Side-chain swaps in a minibinder against primosomal replication protein N

The target is primosomal replication protein N from Lautropia: MQQAARDLAVPAPADDHPEASAPARNHLELTAILSERETLRYNLSGVPVVECVLTHESILPEAGIDRRVNLRVQAVAIGDVAHRLVEIDPGTRLSVSGFLAQARKSTRIVCLHLTRIDQY

The starting binder is a helical miniprotein of 86 residues: ESPAEIRARLERGARENVEANKNYLRRLVRRARARARREGGDADEAINARLLELFDRTGNFASREQRDLFLRFVRRFMQQMLDADQ

Structure prediction before any mutation:
Amino acid sequence: MQQAARDLAVPAPADDHPEASAPARNHLELTAILSERETLRYNLSGVPVVECVLTHESILPEAGIDRRVNLRVQAVAIGDVAHRLVEIDPGTRLSVSGFLAQARKSTRIVCLHLTRIDQY
Amino acid sequence: ESPAEIRARLERGARENVEANKNYLRRLVRRARARARREGGDADEAINARLLELFDRTGNFASREQRDLFLRFVRRFMQQMLDADQ
């Protein structure tokens, strides 16, 4: 299960576990259009899963030059977030947070695992 | 746990999984068949590959043999579901 990592990029208050080292970081925030959404399914543990595709377009500064950014990424919502996603129509603009993992064991394609979804 | 008990557990799990996922599985089959009609190719092969992707996870099954048996049950219950939809 690749979902054990927690995102510590958001400023956290002092950790009350002094022996803990900093956890590994794997956190992504993205504004995107929900371009495609698959039908709700349930995994073998009975947990709801919704797969989707997000697209993002923006202009961002890089090395002193504004560059056009176009992105299409596979994403998945698992658990309570899946129930949130199933109620959102394709075409809707979202602000999402999550982490990246390989889409499958035998591929180099990544998938964004959504942990938070906000609508505008 | 005897071989017969293992088989029964896998069969029950497959039946429950297909029941919980009827809508998803109907759409999966419909899309695969439509693509095959449009572009050629083997719809059943595409369906089986997707099912393997969904259930090929380390730790879900004690062996690949048990996973493959589970998938055979899934395919059987999916076919029963599709036949009943006629």

The site on the target consists of strand residues R41, Y42, N43 and E51, together with loop residues E38, T39, L40, L44, S45 and R104. It offers both positive and negative charges, hydrogen-bonding groups, and hydrophobic side chains such as L44. All structures and changes in binding here are computed predictions, not measurements. Each trial alters the best binder so far, called the incumbent.

Trial 1 swaps R to E at position 57, in helix 2, where the arginine has no steady contact with the target. Predicted binding is improved, and the variant becomes the incumbent. E57 only grazes target R41, so the likely benefit is electrostatic: a negative charge replaces a positive one near an arginine.

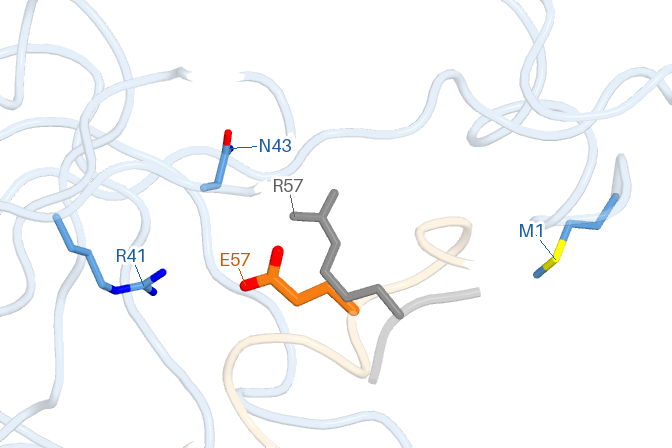
R to E at position 57, with the old side chain gray, the new one orange, and target residues including R41 and N43 blue. In every panel, a dashed line is a polar contact in that particular model; the text follows the consensus of the predictions, so the two can differ.

Trial 2 swaps F to W at position 70, in helix 3, where the phenylalanine rests against target L44. The predicted loss is large, and F70 stays. Tryptophan still meets L44, but the binder shifts, adding contacts with target R41 and N43. The larger ring probably forces a poorer overall fit despite these additions.

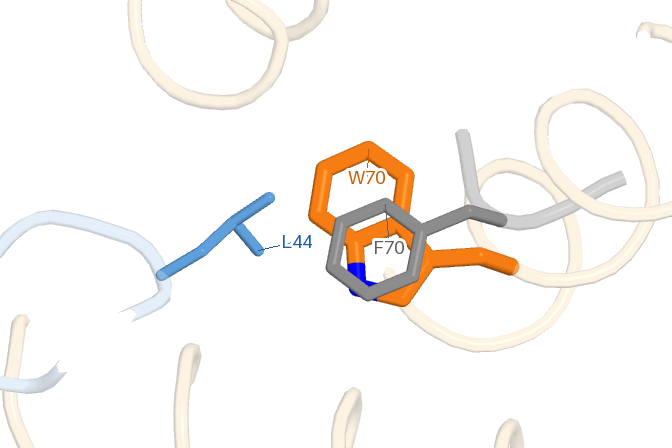
F to W at position 70, beside target L44.

Trial 3 makes two swaps in helix 1, E to A at position 16 and R to D at position 27. E16 has no steady target contact, while R27 hydrogen-bonds to target T39. The variant is predicted to bind much more tightly, and both swaps are carried forward. A16 stays clear of the target, and D27 keeps the bond to T39. In a shifted pose, target E38 gains a hydrogen bond from binder Y24 and a salt bridge with binder R50. The shorter aspartate may allow this arrangement, but neither swap is tested alone.

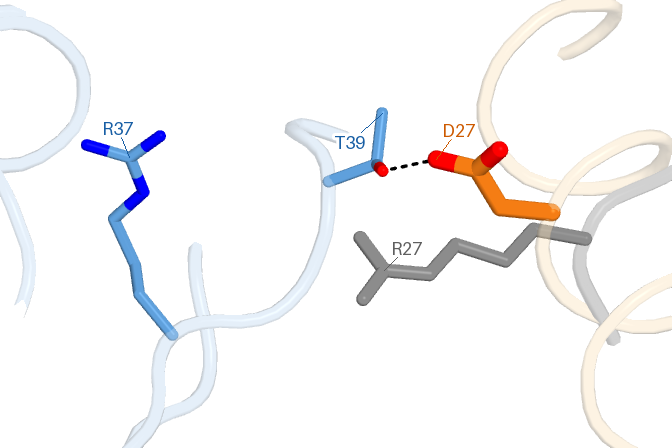
R to D at position 27, with target R37 and T39.

Trial 4 swaps R to F at position 50, in helix 2. The arginine forms salt bridges with target E38 and E51, although it lies near the like charge of target R41. Predicted binding is greatly reduced, so the incumbent stands. F50 finds no steady partner, the pose moves, and binder Y24 loses its bond to E38. A neutral ring is presumably a poor match for two carboxylates.

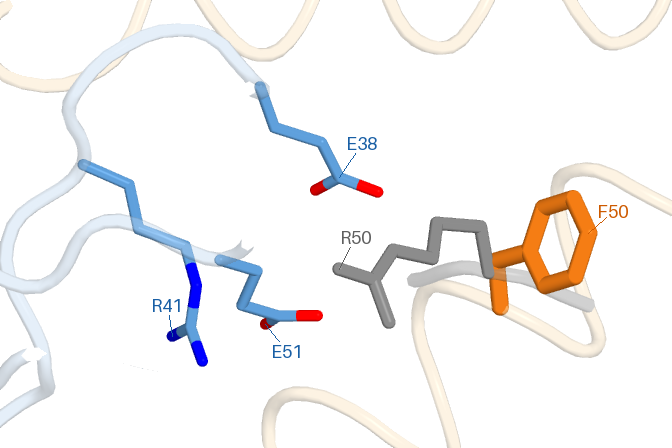
R to F at position 50, with target E38, R41 and E51.

Trial 5 replaces the same salt-bridging arginine, with R to M at position 50. This variant is predicted to bind more weakly, and R50 stays. Methionine also makes no steady contact, and the pose shifts. Its flexibility may make it less costly than phenylalanine, but both results suggest that the positive charge matters.

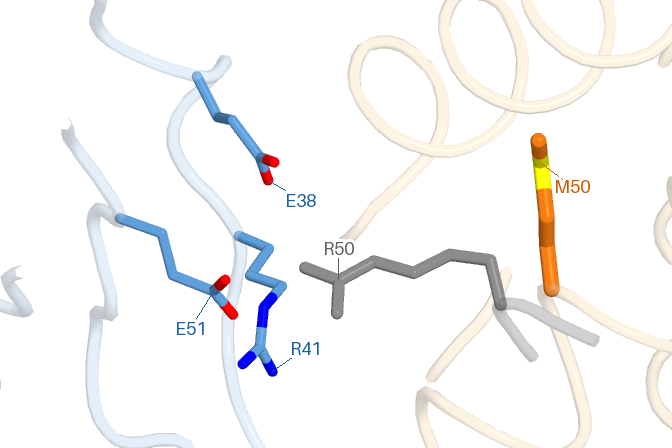
R to M at position 50, with target E38, R41 and E51.

Trial 6 swaps Y to Q at position 24, in helix 1. The tyrosine hydrogen-bonds to target E38 and lies against target T39 and R41. By the model, the variant is far less likely to bind, and it is dropped. It cannot be placed reliably on the target, so its contacts are unknown. Glutamine can form hydrogen bonds, which points to the lost ring as a likely cause.

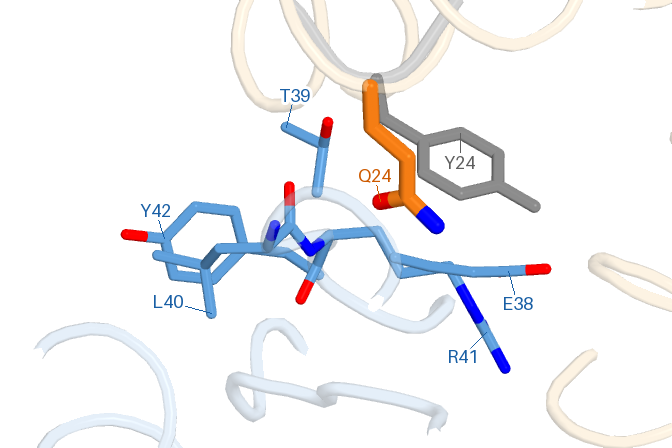
Y to Q at position 24, overlaid on the incumbent's pose, with target E38 through Y42.

Trial 7 combines N to L at position 21, in helix 1, with E to D at position 53, in helix 2. N21 touches target R41 and hydrogen-bonds to the backbone of target Y42, while E53 lies against target R104 in a salt bridge. The result is a large predicted loss, and neither swap is kept. No trustworthy pose emerges. Leucine's side chain cannot hydrogen-bond and aspartate has less reach than glutamate, so either could contribute.

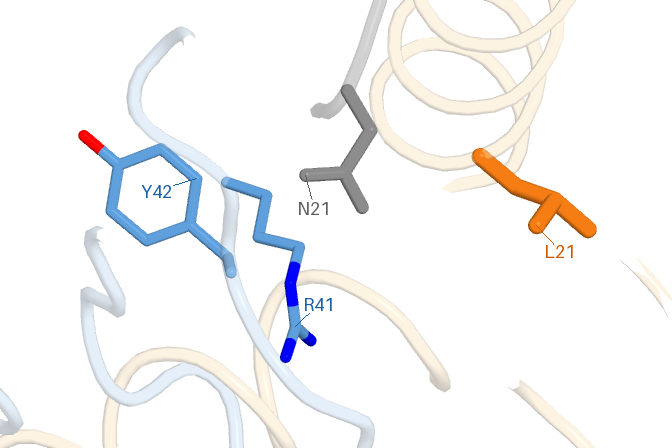
N to L at position 21, overlaid on the incumbent's pose, with target R41 and Y42.

Trial 8 swaps Y to H at position 24, replacing the ring that contacts target E38, T39 and R41. Predicted binding is sharply reduced, and Y24 stays. Histidine touches E38 and R41 and hydrogen-bonds to T39, including its backbone, while binder D27 loses its own bond to T39 and merely rests against it. These contacts do not readily explain so large a loss, though the smaller ring may cover the surface less well.

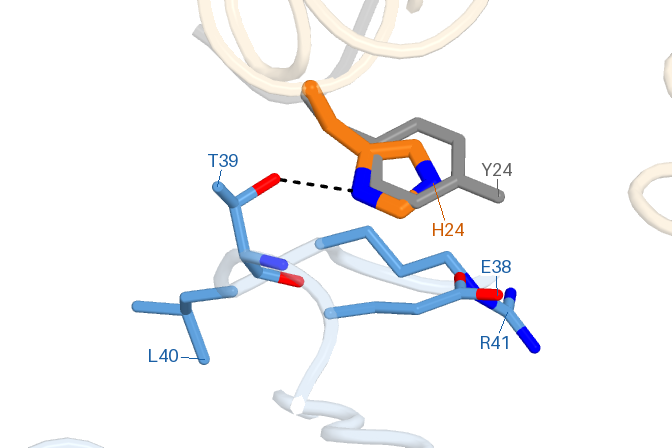
Y to H at position 24, with target E38 through R41.

Trial 9 swaps N to Y at position 17, in helix 1, where the asparagine only brushes target Y42 and L44. There is a predicted gain, and this variant takes over as incumbent. Y17 settles against L44 and the pose shifts. Binder E57 now forms a salt bridge with target R41, and binder T58 meets target N43 and hydrogen-bonds to the L44 backbone. Binder Y24 gives up its bond to target E38, and binder N60 leaves L44. Better burial of the leucine and the new helix 2 contacts plausibly outweigh those losses.

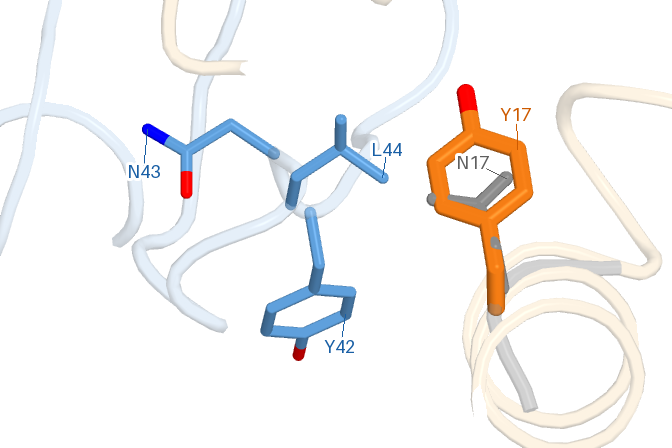
N to Y at position 17, with target Y42, N43 and L44.

Trial 10 swaps E to R at position 53, where the glutamate now simply leans on target R104. Predicted binding is essentially unchanged, and the incumbent keeps E53. Arginine also lies against R104 despite their like charges, suggesting that charge matters little at this position.

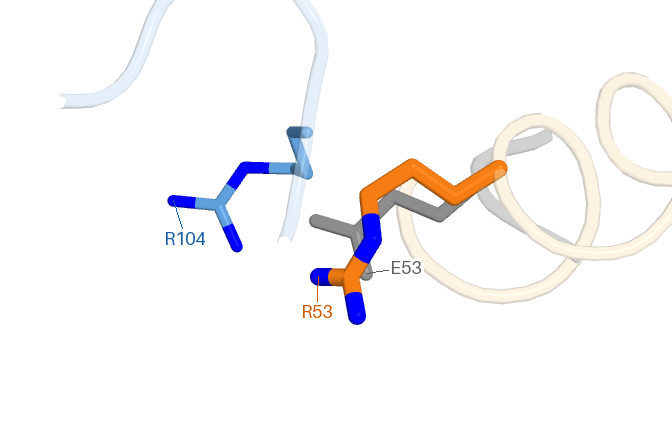
E to R at position 53, beside target R104.

Trial 11 pairs N to I at position 21 with Y to M at position 24. N21 touches target Y42 and bonds to its backbone, and Y24 covers target T39 and R41. The pair is far inferior by the score and is discarded. The model finds no dependable placement. Losing the hydrogen bond, the ring or both could account for this.

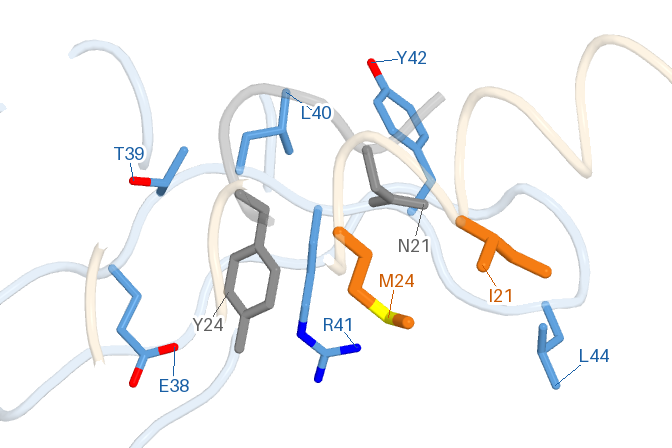
N to I at position 21 and Y to M at position 24, overlaid on the incumbent's pose, with target E38 through Y42 and L44.

Trial 12 swaps Y to Q at position 17 and F to Y at position 61, in a binder loop. Both original rings press against target L44. The variant is predicted to bind much more weakly, and both are retained. Q17 still reaches L44, but Y61 hardly does. As the pose shifts, binder N60 returns to L44, E57 loses its salt bridge with target R41, and T58 leaves target N43. More polar surroundings probably suit the leucine poorly, though the swaps' effects cannot be separated.

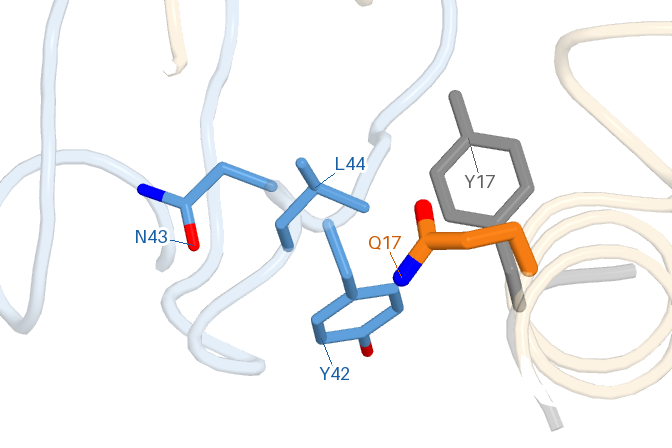
Y to Q at position 17, with target Y42, N43 and L44.

Trial 13 swaps Y to L at position 17 and L to E at position 54, in helix 2. Y17 contacts target L44, and L54 lies along target R41. Predicted binding is greatly reduced, leaving the incumbent in place. L17 still touches L44, and E54 forms a salt bridge with R41 but sits near target E51, another acid. The pose shifts, with the same changes at binder N60, E57 and T58 as in trial 12. E54 may sacrifice packing merely to take over E57's partner, and the smaller residue at 17 may also contribute.

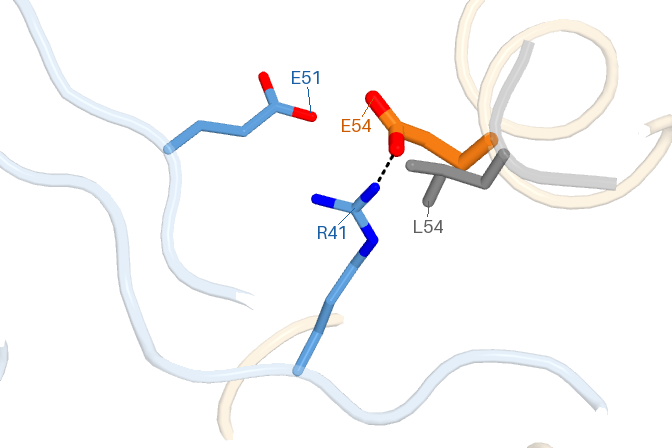
L to E at position 54, with the incumbent overlaid on the new pose beside target R41 and E51.

Trial 14 swaps D to G at position 27 and G to L at position 59, in a loop. D27 hydrogen-bonds to target T39, while G59 skims target L44. A large predicted loss follows, and neither swap is carried forward. G27 has no steady contact, and L59 only grazes target K105. Binder N60 regains L44, but R50 loses its salt bridge with target E38 and T58 its bond to the L44 backbone. Glycine may loosen helix 1 besides removing a bond, or leucine may strain the loop.

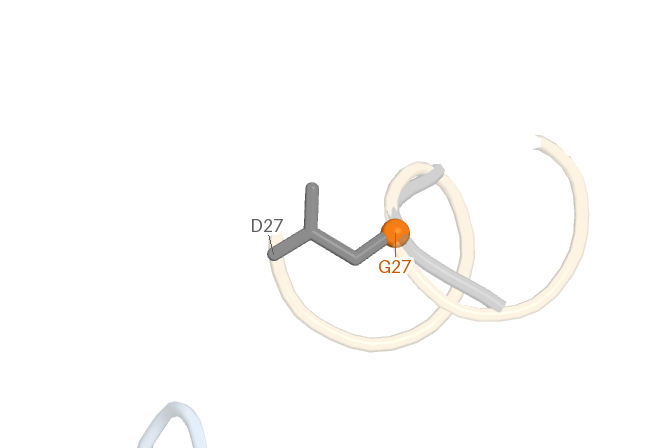
D to G at position 27, with the incumbent overlaid on the new pose.

Trial 15 swaps Y to N at position 24, where the ring sits on target T39 and R41. The model rates this variant much less likely to bind, and Y24 stays. Its pose is too uncertain to interpret. As with glutamine, an amide probably cannot replace the ring's broad surface.

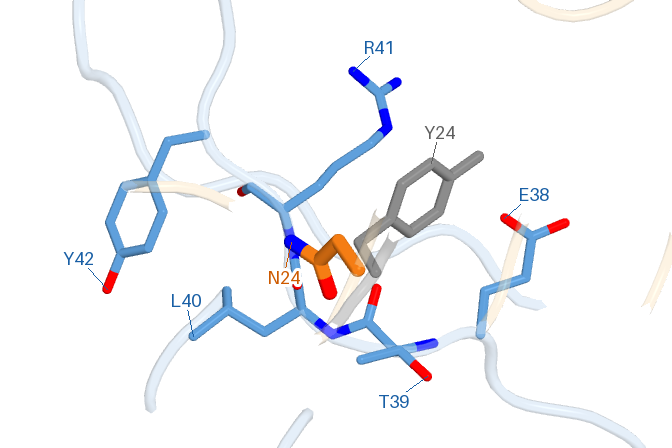
Y to N at position 24, overlaid on the incumbent's pose, with target E38 through Y42.

Trial 16 swaps Y to F at position 17, against target L44, and Y to K at position 24, against target T39 and R41. Predicted binding is strongly reduced, and the incumbent holds. There is no reliable pose to inspect. Lysine is the likelier cause, since it removes a ring and would bring positive charge near R41, but the swap at 17 is not tested alone.

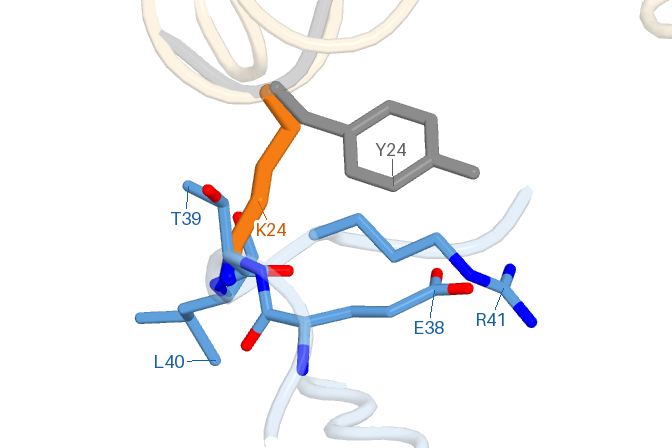
Y to K at position 24, overlaid on the incumbent's pose, with target E38 through R41.

The best design overall comes from trial 9. It carries A16, Y17, D27 and E57, has a confidently modelled interface, and is predicted to bind much more tightly than the start.

Its sequence is: ESPAEIRARLERGARAYVEANKNYLRDLVRRARARARREGGDADEAINARLLELFDETGNFASREQRDLFLRFVRRFMQQMLDADQ

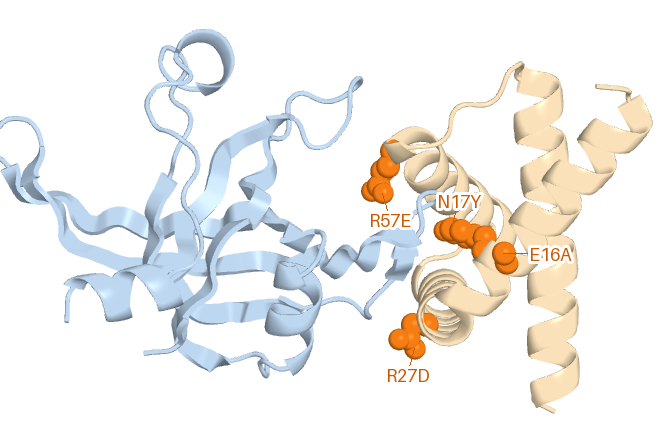
The final complex, with the target pale blue, the binder pale orange, and side chains that differ from the start as orange spheres.

On binder helix 1, the predictions favor tyrosine at 24 over target T39 and R41, and tyrosine at 17 against target L44. They also favor small hydrogen-bonding residues, N21 for the backbone of target Y42 and D27 for T39, although that evidence comes from paired swaps. On helix 2, they favor arginine at 50 for target E38 and E51, and glutamate at 57 for R41, with binder L54 and T58 adding packing and a backbone hydrogen bond. Binder F55, F61 and F70 complete a hydrophobic cluster around L44, while position 53 accepts either glutamate or arginine. The predictions argue against smaller or nonaromatic residues at 24, neutral hydrophobic ones at 50, tryptophan at 70 and, less certainly, an acid at 54 or added polarity around target L44.